The target is a WXG100 family type VII secretion target from Promicromonosporaceae.

Target sequence (residues unprefixed): MTGDMLGLDIEAVREMANVLRQQAEEVRSTVQDITAQLGETEWMGPDADQFEEEWTNTHASKLNEIAAALENFAGTAEANAAEQEGTSSSL

Starting antibody Fv (heavy chain H:, light chain L:, each numbered sequentially): VH: EVQLVQSGAEVKKPGSSVKVSCKASGGSIVSHAVSWVRQAPGQGLEWMGGINAKLGVLNYAQKFQGRVTITADESTSTAYMELSSLRSEDTAVYYCARPVVTGGELRESWGQGTLVTVSS VL: NFMLTQPHSVSESPGKTVTISCTRSSGSIEDHYIYWYQQRPGSAPTTVIYRDDKRPSGVPDRFSGSIDSSSNSASLTISGLKTEDEADYYCQSKTDKLLGRVFGGGTKLTVL

Predicted complex (target, then binder):
Amino acid sequence: MTGDMLGLDIEAVREMANVLRQQAEEVRSTVQDITAQLGETEWMGPDADQFEEEWTNTHASKLNEIAAALENFAGTAEANAAEQEGTSSSL
Amino acid sequence: EVQLVQSGAEVKKPGSSVKVSCKASGGSIVSHAVSWVRQAPGQGLEWMGGINAKLGVLNYAQKFQGRVTITADESTSTAYMELSSLRSEDTAVYYCARPVVTGGELRESWGQGTLVTVSS
Amino acid sequence: NFMLTQPHSVSESPGKTVTISCTRSSGSIEDHYIYWYQQRPGSAPTTVIYRDDKRPSGVPDRFSGSIDSSSNSASLTISGLKTEDEADYYCQSKTDKLLGRVFGGGTKLTVL
């Protein structure tokens, strides 16, 4: 294995981490947009109440958990890239 | 099984403020709606306001607008309700409540209540 | 802005049936779900009916909820009354505000 191959792998892994963070932010933004729309929409009746309850108590929470998981994986990827870089540099 | 544990009883003078805490265990306080509801002695339940901190949703009952502040802290899993410019008619038990969804069924977990007495 | 009006008190004998009404003052009772809570002396409320007519697990099937659009009201019906049913009962509606709630004035049920 050459240092050039390891360097390219490290850079690719860091770019993956950046993409994961960006996607996590997009998920959070979607949650905020839907929540804002619920507060502004004059939609009444049992179906509207059920959606509001399920959104605010379940669905939004699940989406935010996914965003947190993406951020955690990004942190893991960055840590692995840093370890790989440290190992290659100590030759 | 979410449990909500509230801060202890308080005695306050008119014109002061009170801040009641509501700590969740076995579940989140910031990812769900948290309602604050009060009950004056011998009276009914009265909704004061609600927060879903993770969603940035905060609404107050019109009666309390301008006197009530509801917040939540994710790191301590604690919600707060602060009521200012206290009067004798604010003497009540103050409750926090949070929905619990189990198997598609909707219930609520309620704190034990916090008695706030406003007297000179 | 609306109110939910309940009878101040009701009483009935063990084994009988009681109905507690909850009338909406303005707008339609059908605009939002109705919830029912039981509160025993010295205790926090507990849910007995959610989303108009549904019971959480652990609530006896003698508790039922209904909506009557013609009278603009909801009802809690408790059949086969037991002495442990003696409590205060509150209806509650959601409002147009996110997380918004309005409670009825409450009904004291006495089981004689």

Every structure and change in binding described here is computed, not measured.

Problem: Before I put L:L98→Y on the order sheet, is it predicted to hurt binding?

Solution: No, it is predicted to help, and this variant becomes the running best. In CDR-L3, leucine rests against L38, G39 and E52. Tyrosine keeps L38 and E52 and reaches T56, adding packing and a hydrogen bond, while H:N52 also settles against T56. A long ring with a polar tip probably suits this partly polar patch.

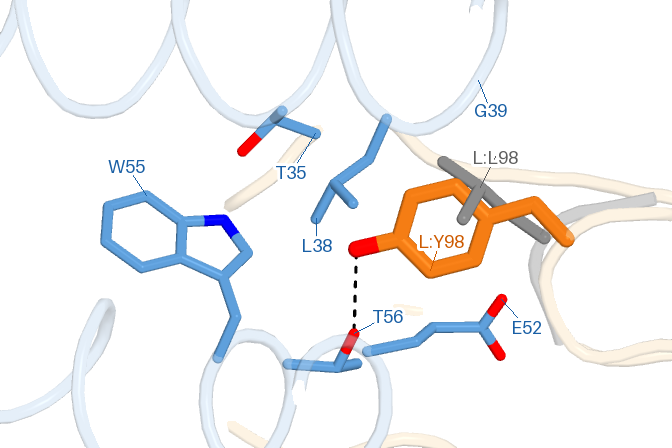
L:L98→Y is shown near L38, E52 and T56, with the old side chain gray, the new one orange and target residues blue. Only one of the repeated predictions is pictured each time, with dashes for its possible hydrogen bonds; the text follows the consensus of the predictions, so the two can differ.

Problem: Is L:Y98→N with L:L99→I likely to harm binding?

Solution: Yes, the predicted harm is large. No reliable bound arrangement emerges, so contacts cannot be compared. Losing the ring is a plausible cause, but this trial cannot separate the two CDR-L3 mutations.

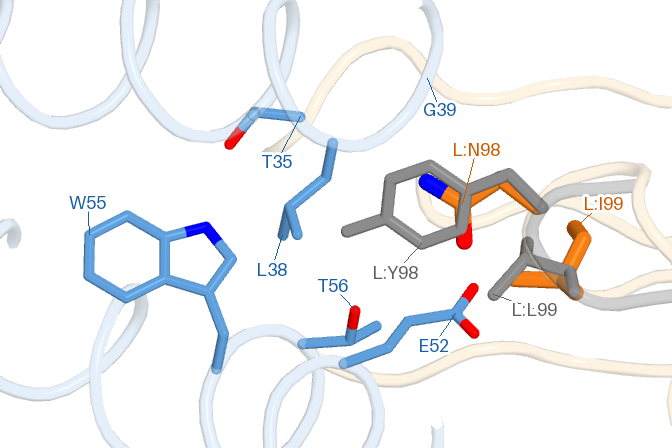
L:Y98→N and L:L99→I are shown with L38, E52 and T56.

Problem: Does L:L99→R reduce affinity for the target?

Solution: Yes, predicted affinity falls. Leucine's backbone hydrogen bond to E52 gives way to an arginine salt bridge with E52 and a bond to the T35 backbone. Other contacts appear too, but H:N52 loses its hold on T56 and H:A33 its backbone bond to N57. These heavy-chain losses may outweigh the gains.

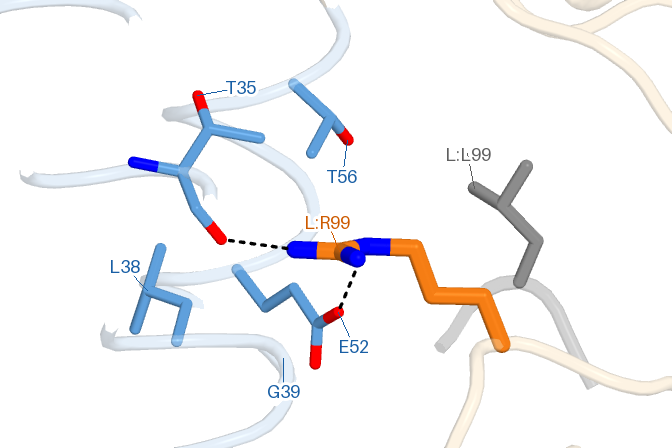
L:L99→R is shown with T35, E52 and T56.

Problem: Compared with the running best, does H:N52→Q improve binding?

Solution: Yes, modelled binding improves, and the mutation is carried forward. At this CDR-H2 position, both amides lie against T56 and hydrogen-bond to its backbone, while H:L55 loses its T56 contact. The longer glutamine may reach more comfortably, but the contacts do not explain the gain.

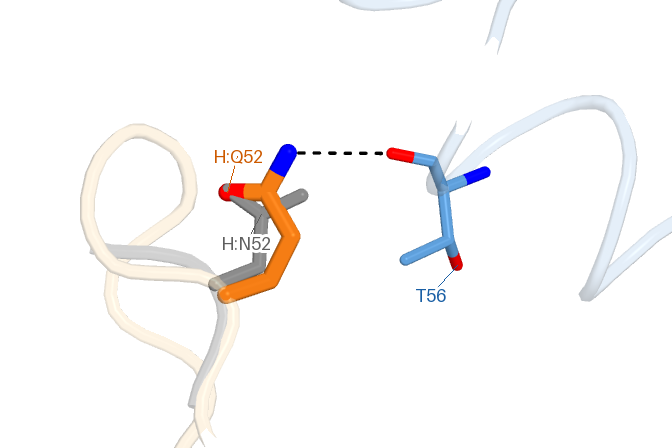
H:N52→Q is shown beside T56.

Problem: Before I order H:A33→H, should I expect it to hurt binding?

Solution: Yes, predicted binding suffers. This CDR-H1 position bonds to N57 through its own backbone, as histidine still does. L:K94 gains contact with E52, and L:Y98 trades its packing against T56 for G39. The extra bulk may unsettle the fit around T56.

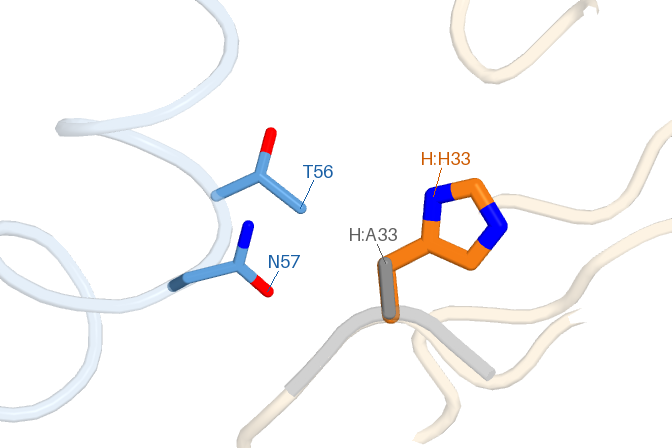
H:A33→H is shown with T56 and N57.

Problem: Is H:L106→I likely to be harmful?

Solution: No, it is predicted to be neutral, and the running best stands. Leucine in CDR-H3 leans on E53, whereas isoleucine, branched nearer the backbone, only grazes it. That contact apparently contributes little.

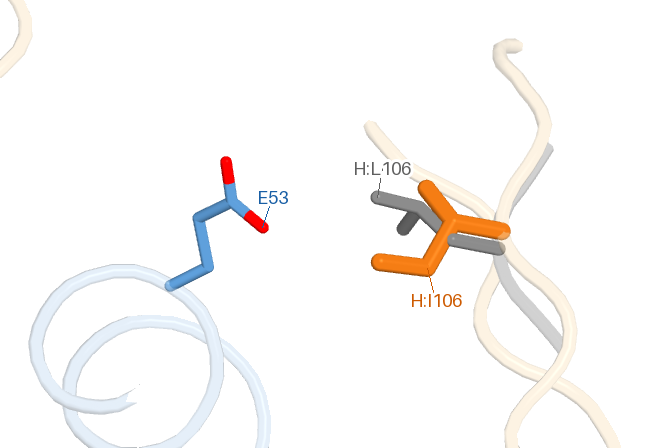
H:L106→I is shown beside E53.

Problem: Does L:Y33→F reduce affinity?

Solution: No, computed affinity seems steady, and tyrosine stays. Removing the hydroxyl in CDR-L1 costs a hydrogen bond to Q50, and L:L99 loses its bond to E52. The ring still covers P46 and Q50, now D49 too, and the backbone bond to D49 survives. The hydroxyl looks dispensable.

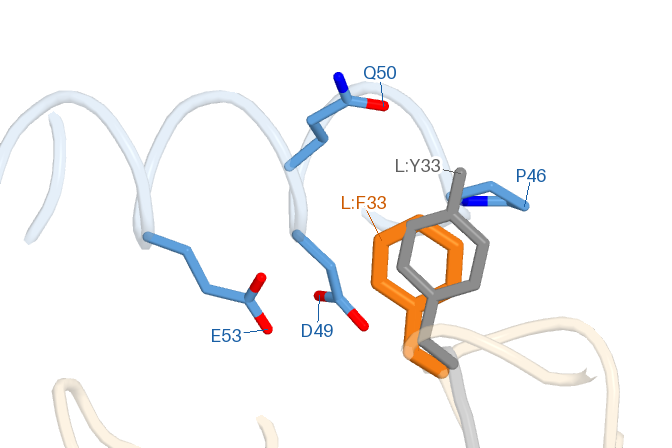
L:Y33→F is shown with P46, D49 and Q50.

Problem: Against the running best, does H:H32→N with H:A33→Y improve binding?

Solution: No, predicted binding declines. Both CDR-H1 positions keep their hydrogen bonds to N57, but H:N32 lacks histidine's packing there. The new tyrosine and H:L55 meet T56 as L:Y98 loses its packing against it. L:K94 switches its salt bridge from E52 to E53, and L:Y33 loses its bond to Q50. Bulk replacing H:A33 is again the likelier cause, though this pair cannot establish that.

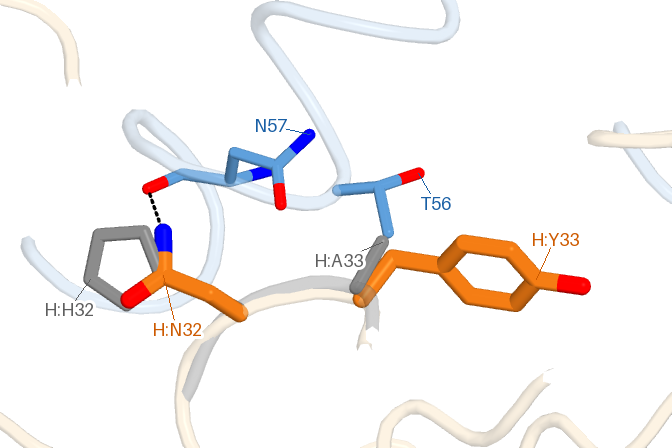
H:H32→N and H:A33→Y are shown with T56 and N57.

Problem: Before H:H32→N and H:K54→E go on the order sheet together, are they predicted to hurt binding?

Solution: No, they are predicted to help, and both join the running best. Asparagine here preserves histidine's packing and hydrogen bond at N57. In CDR-H2, lysine only brushes Q32 and N64, whereas glutamate sits against S61 and N64 and hydrogen-bonds to the latter. H:V101 gains a backbone bond to T58, while L:Y33 loses its bond to Q50. Glutamate's new contacts offer a plausible explanation, but the result belongs to the pair.

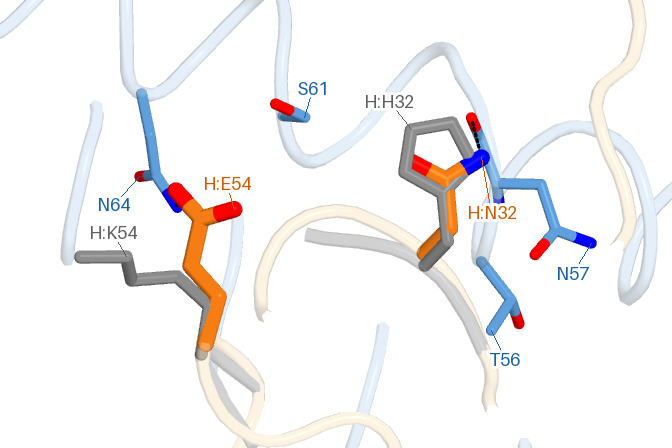
H:H32→N and H:K54→E are shown with N57, S61 and N64.

Problem: Is L:Y33→I with L:D96→F likely to harm binding?

Solution: No, the pair is predicted to be neutral, and neither is kept. Isoleucine preserves the contacts with P46, D49 and Q50, suggesting that a ring is optional there. Phenylalanine in CDR-L3 retains M44 and adds E42, with no net benefit for the pair.

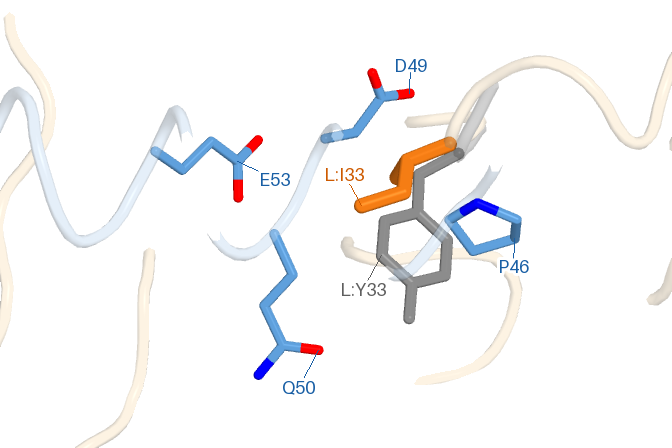
L:Y33→I is shown with P46, D49 and Q50.

Problem: Does H:V101→Q with L:Y98→R reduce affinity?

Solution: Yes, modelled affinity decreases. Glutamine in CDR-H3 bonds to T58 but gives up valine's packing against E54. Arginine keeps G39, forms a salt bridge with E52 and bonds to the T35 backbone, yet abandons L38 and T56. H:N32 also loses packing against N57, though L:Y33 regains its Q50 bond. The polar links seem a poor exchange for close packing, but either mutation could be responsible.

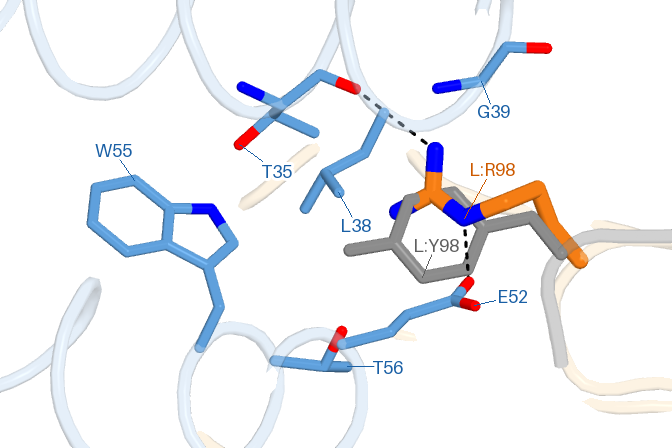
L:Y98→R is shown with T35, L38, E52 and T56.

Problem: Compared with the running best, does L:D31→S improve binding?

Solution: No, predicted binding is on a par, so aspartate stays. This CDR-L1 residue bonds to G45 backbone to backbone, which probably explains why serine serves equally well. L:Y33 loses its packing against Q50 at no evident cost.

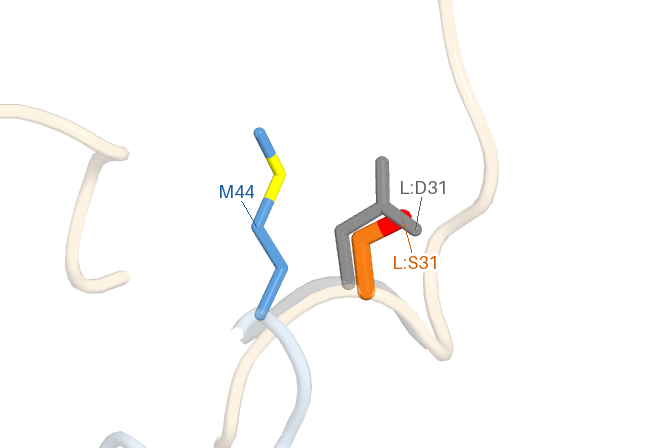
L:D31→S is shown near M44.

Problem: Before I order H:N32→H with L:E30→G, should I expect binding to suffer?

Solution: No, the prediction is essentially neutral, and the running best stands. Histidine engages N57 just as asparagine does, and the CDR-L1 position only skims G45 and P46 either way. The H:V101 bond to T58 and the L:D96 contact with M44 disappear, while L:Y33 bonds to Q50 again. This hints that H:K54→E drives the earlier paired gain, although L:E30→G clouds the comparison.

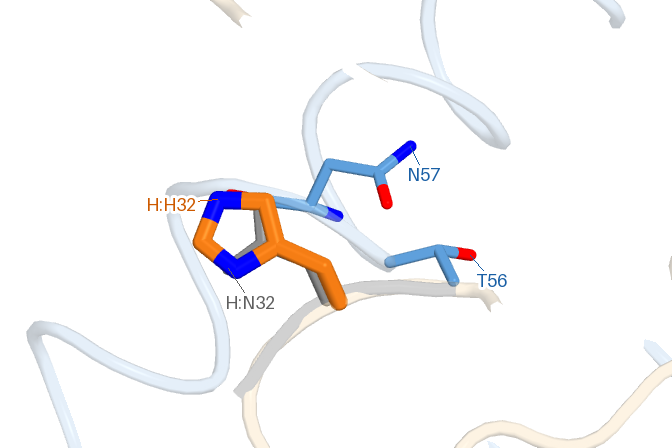
H:N32→H is shown with T56 and N57.

Problem: Is L:D96→E likely to be harmful?

Solution: No, it is expected to be neutral, and it is not carried forward. Both acids rest against M44, so the extra methylene appears to add nothing.

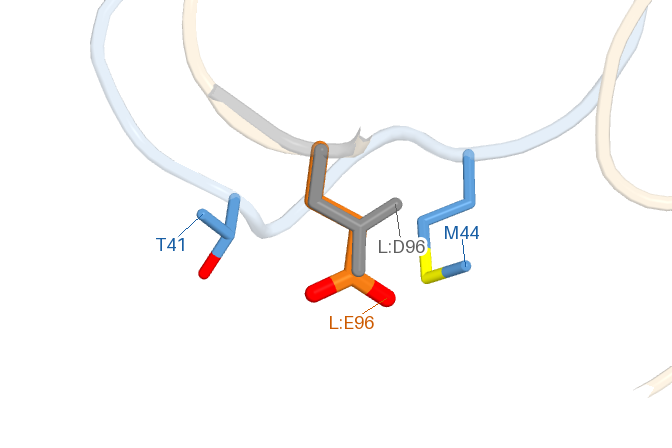
L:D96→E is shown with T41 and M44.

Problem: Does H:L55→G reduce affinity?

Solution: Yes, predicted affinity drops sharply. Leucine in CDR-H2 nestles against T35 and A60, while the glycine variant cannot be placed reliably on the target. Glycine removes the hydrophobic side chain and may loosen the loop, and either effect could explain the loss.

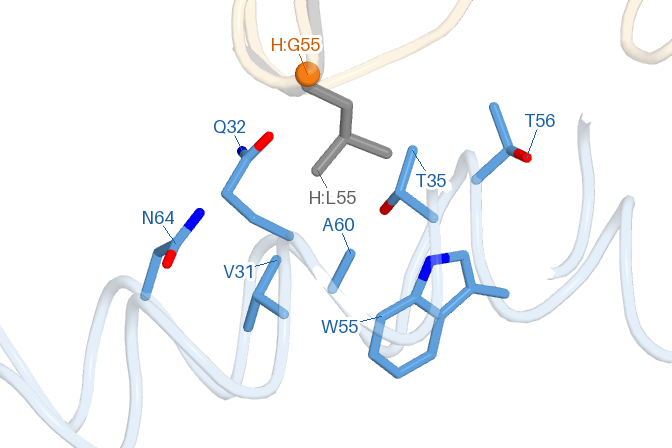
H:L55→G is laid onto the earlier design's pose, near T35, T56 and A60.

The best design overall carries L:L98→Y, H:N52→Q, H:H32→N and H:K54→E. It is predicted to bind far better than the start, and its interface is modelled with confidence.

Final sequence: VH: EVQLVQSGAEVKKPGSSVKVSCKASGGSIVSNAVSWVRQAPGQGLEWMGGIQAELGVLNYAQKFQGRVTITADESTSTAYMELSSLRSEDTAVYYCARPVVTGGELRESWGQGTLVTVSS VL: NFMLTQPHSVSESPGKTVTISCTRSSGSIEDHYIYWYQQRPGSAPTTVIYRDDKRPSGVPDRFSGSIDSSSNSASLTISGLKTEDEADYYCQSKTDKYLGRVFGGGTKLTVL

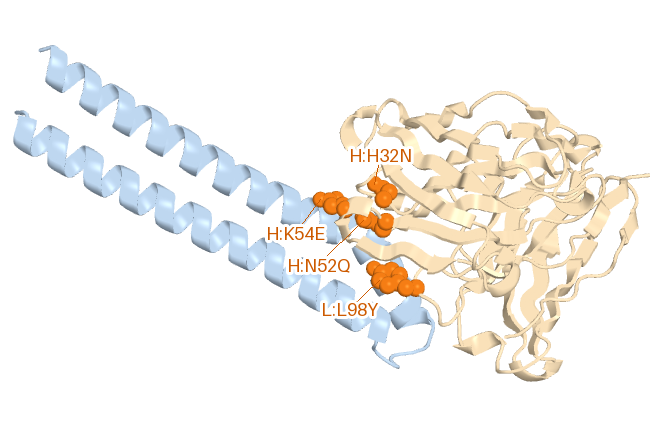
The whole final complex shows the target in pale blue, the binder in pale orange and side chains that differ from the start as orange spheres.

What, then, does this target want? The predictions favor a close fit around T56 and N57 on its mostly helical surface. L:Y98 supplies a hydroxyl-bearing ring spanning L38 to T56, H:Q52 an amide for the T56 backbone, and H:N32 a polar partner for N57, a role histidine also seems to fill. Nearby, they favor a small H:A33, a hydrophobic H:L55 against T35 and A60, and probably a hydrogen-bond acceptor such as H:E54 facing N64.

The basic L:R51 and L:K94 pair with the target's acidic E52 to E54 stretch, though no trial tests them directly. L:Y33 appears to need packing more than its hydroxyl, while L:D31, L:D96 and H:L106 tolerate the replacements tried.

The predictions argue against enlarging H:A33, stripping H:L55 to glycine or replacing L:L99 with arginine, and both pairs that replace L:Y98 fare worse. Above all, they favor preserving the packing around T56 over adding a salt bridge to E52 at its expense.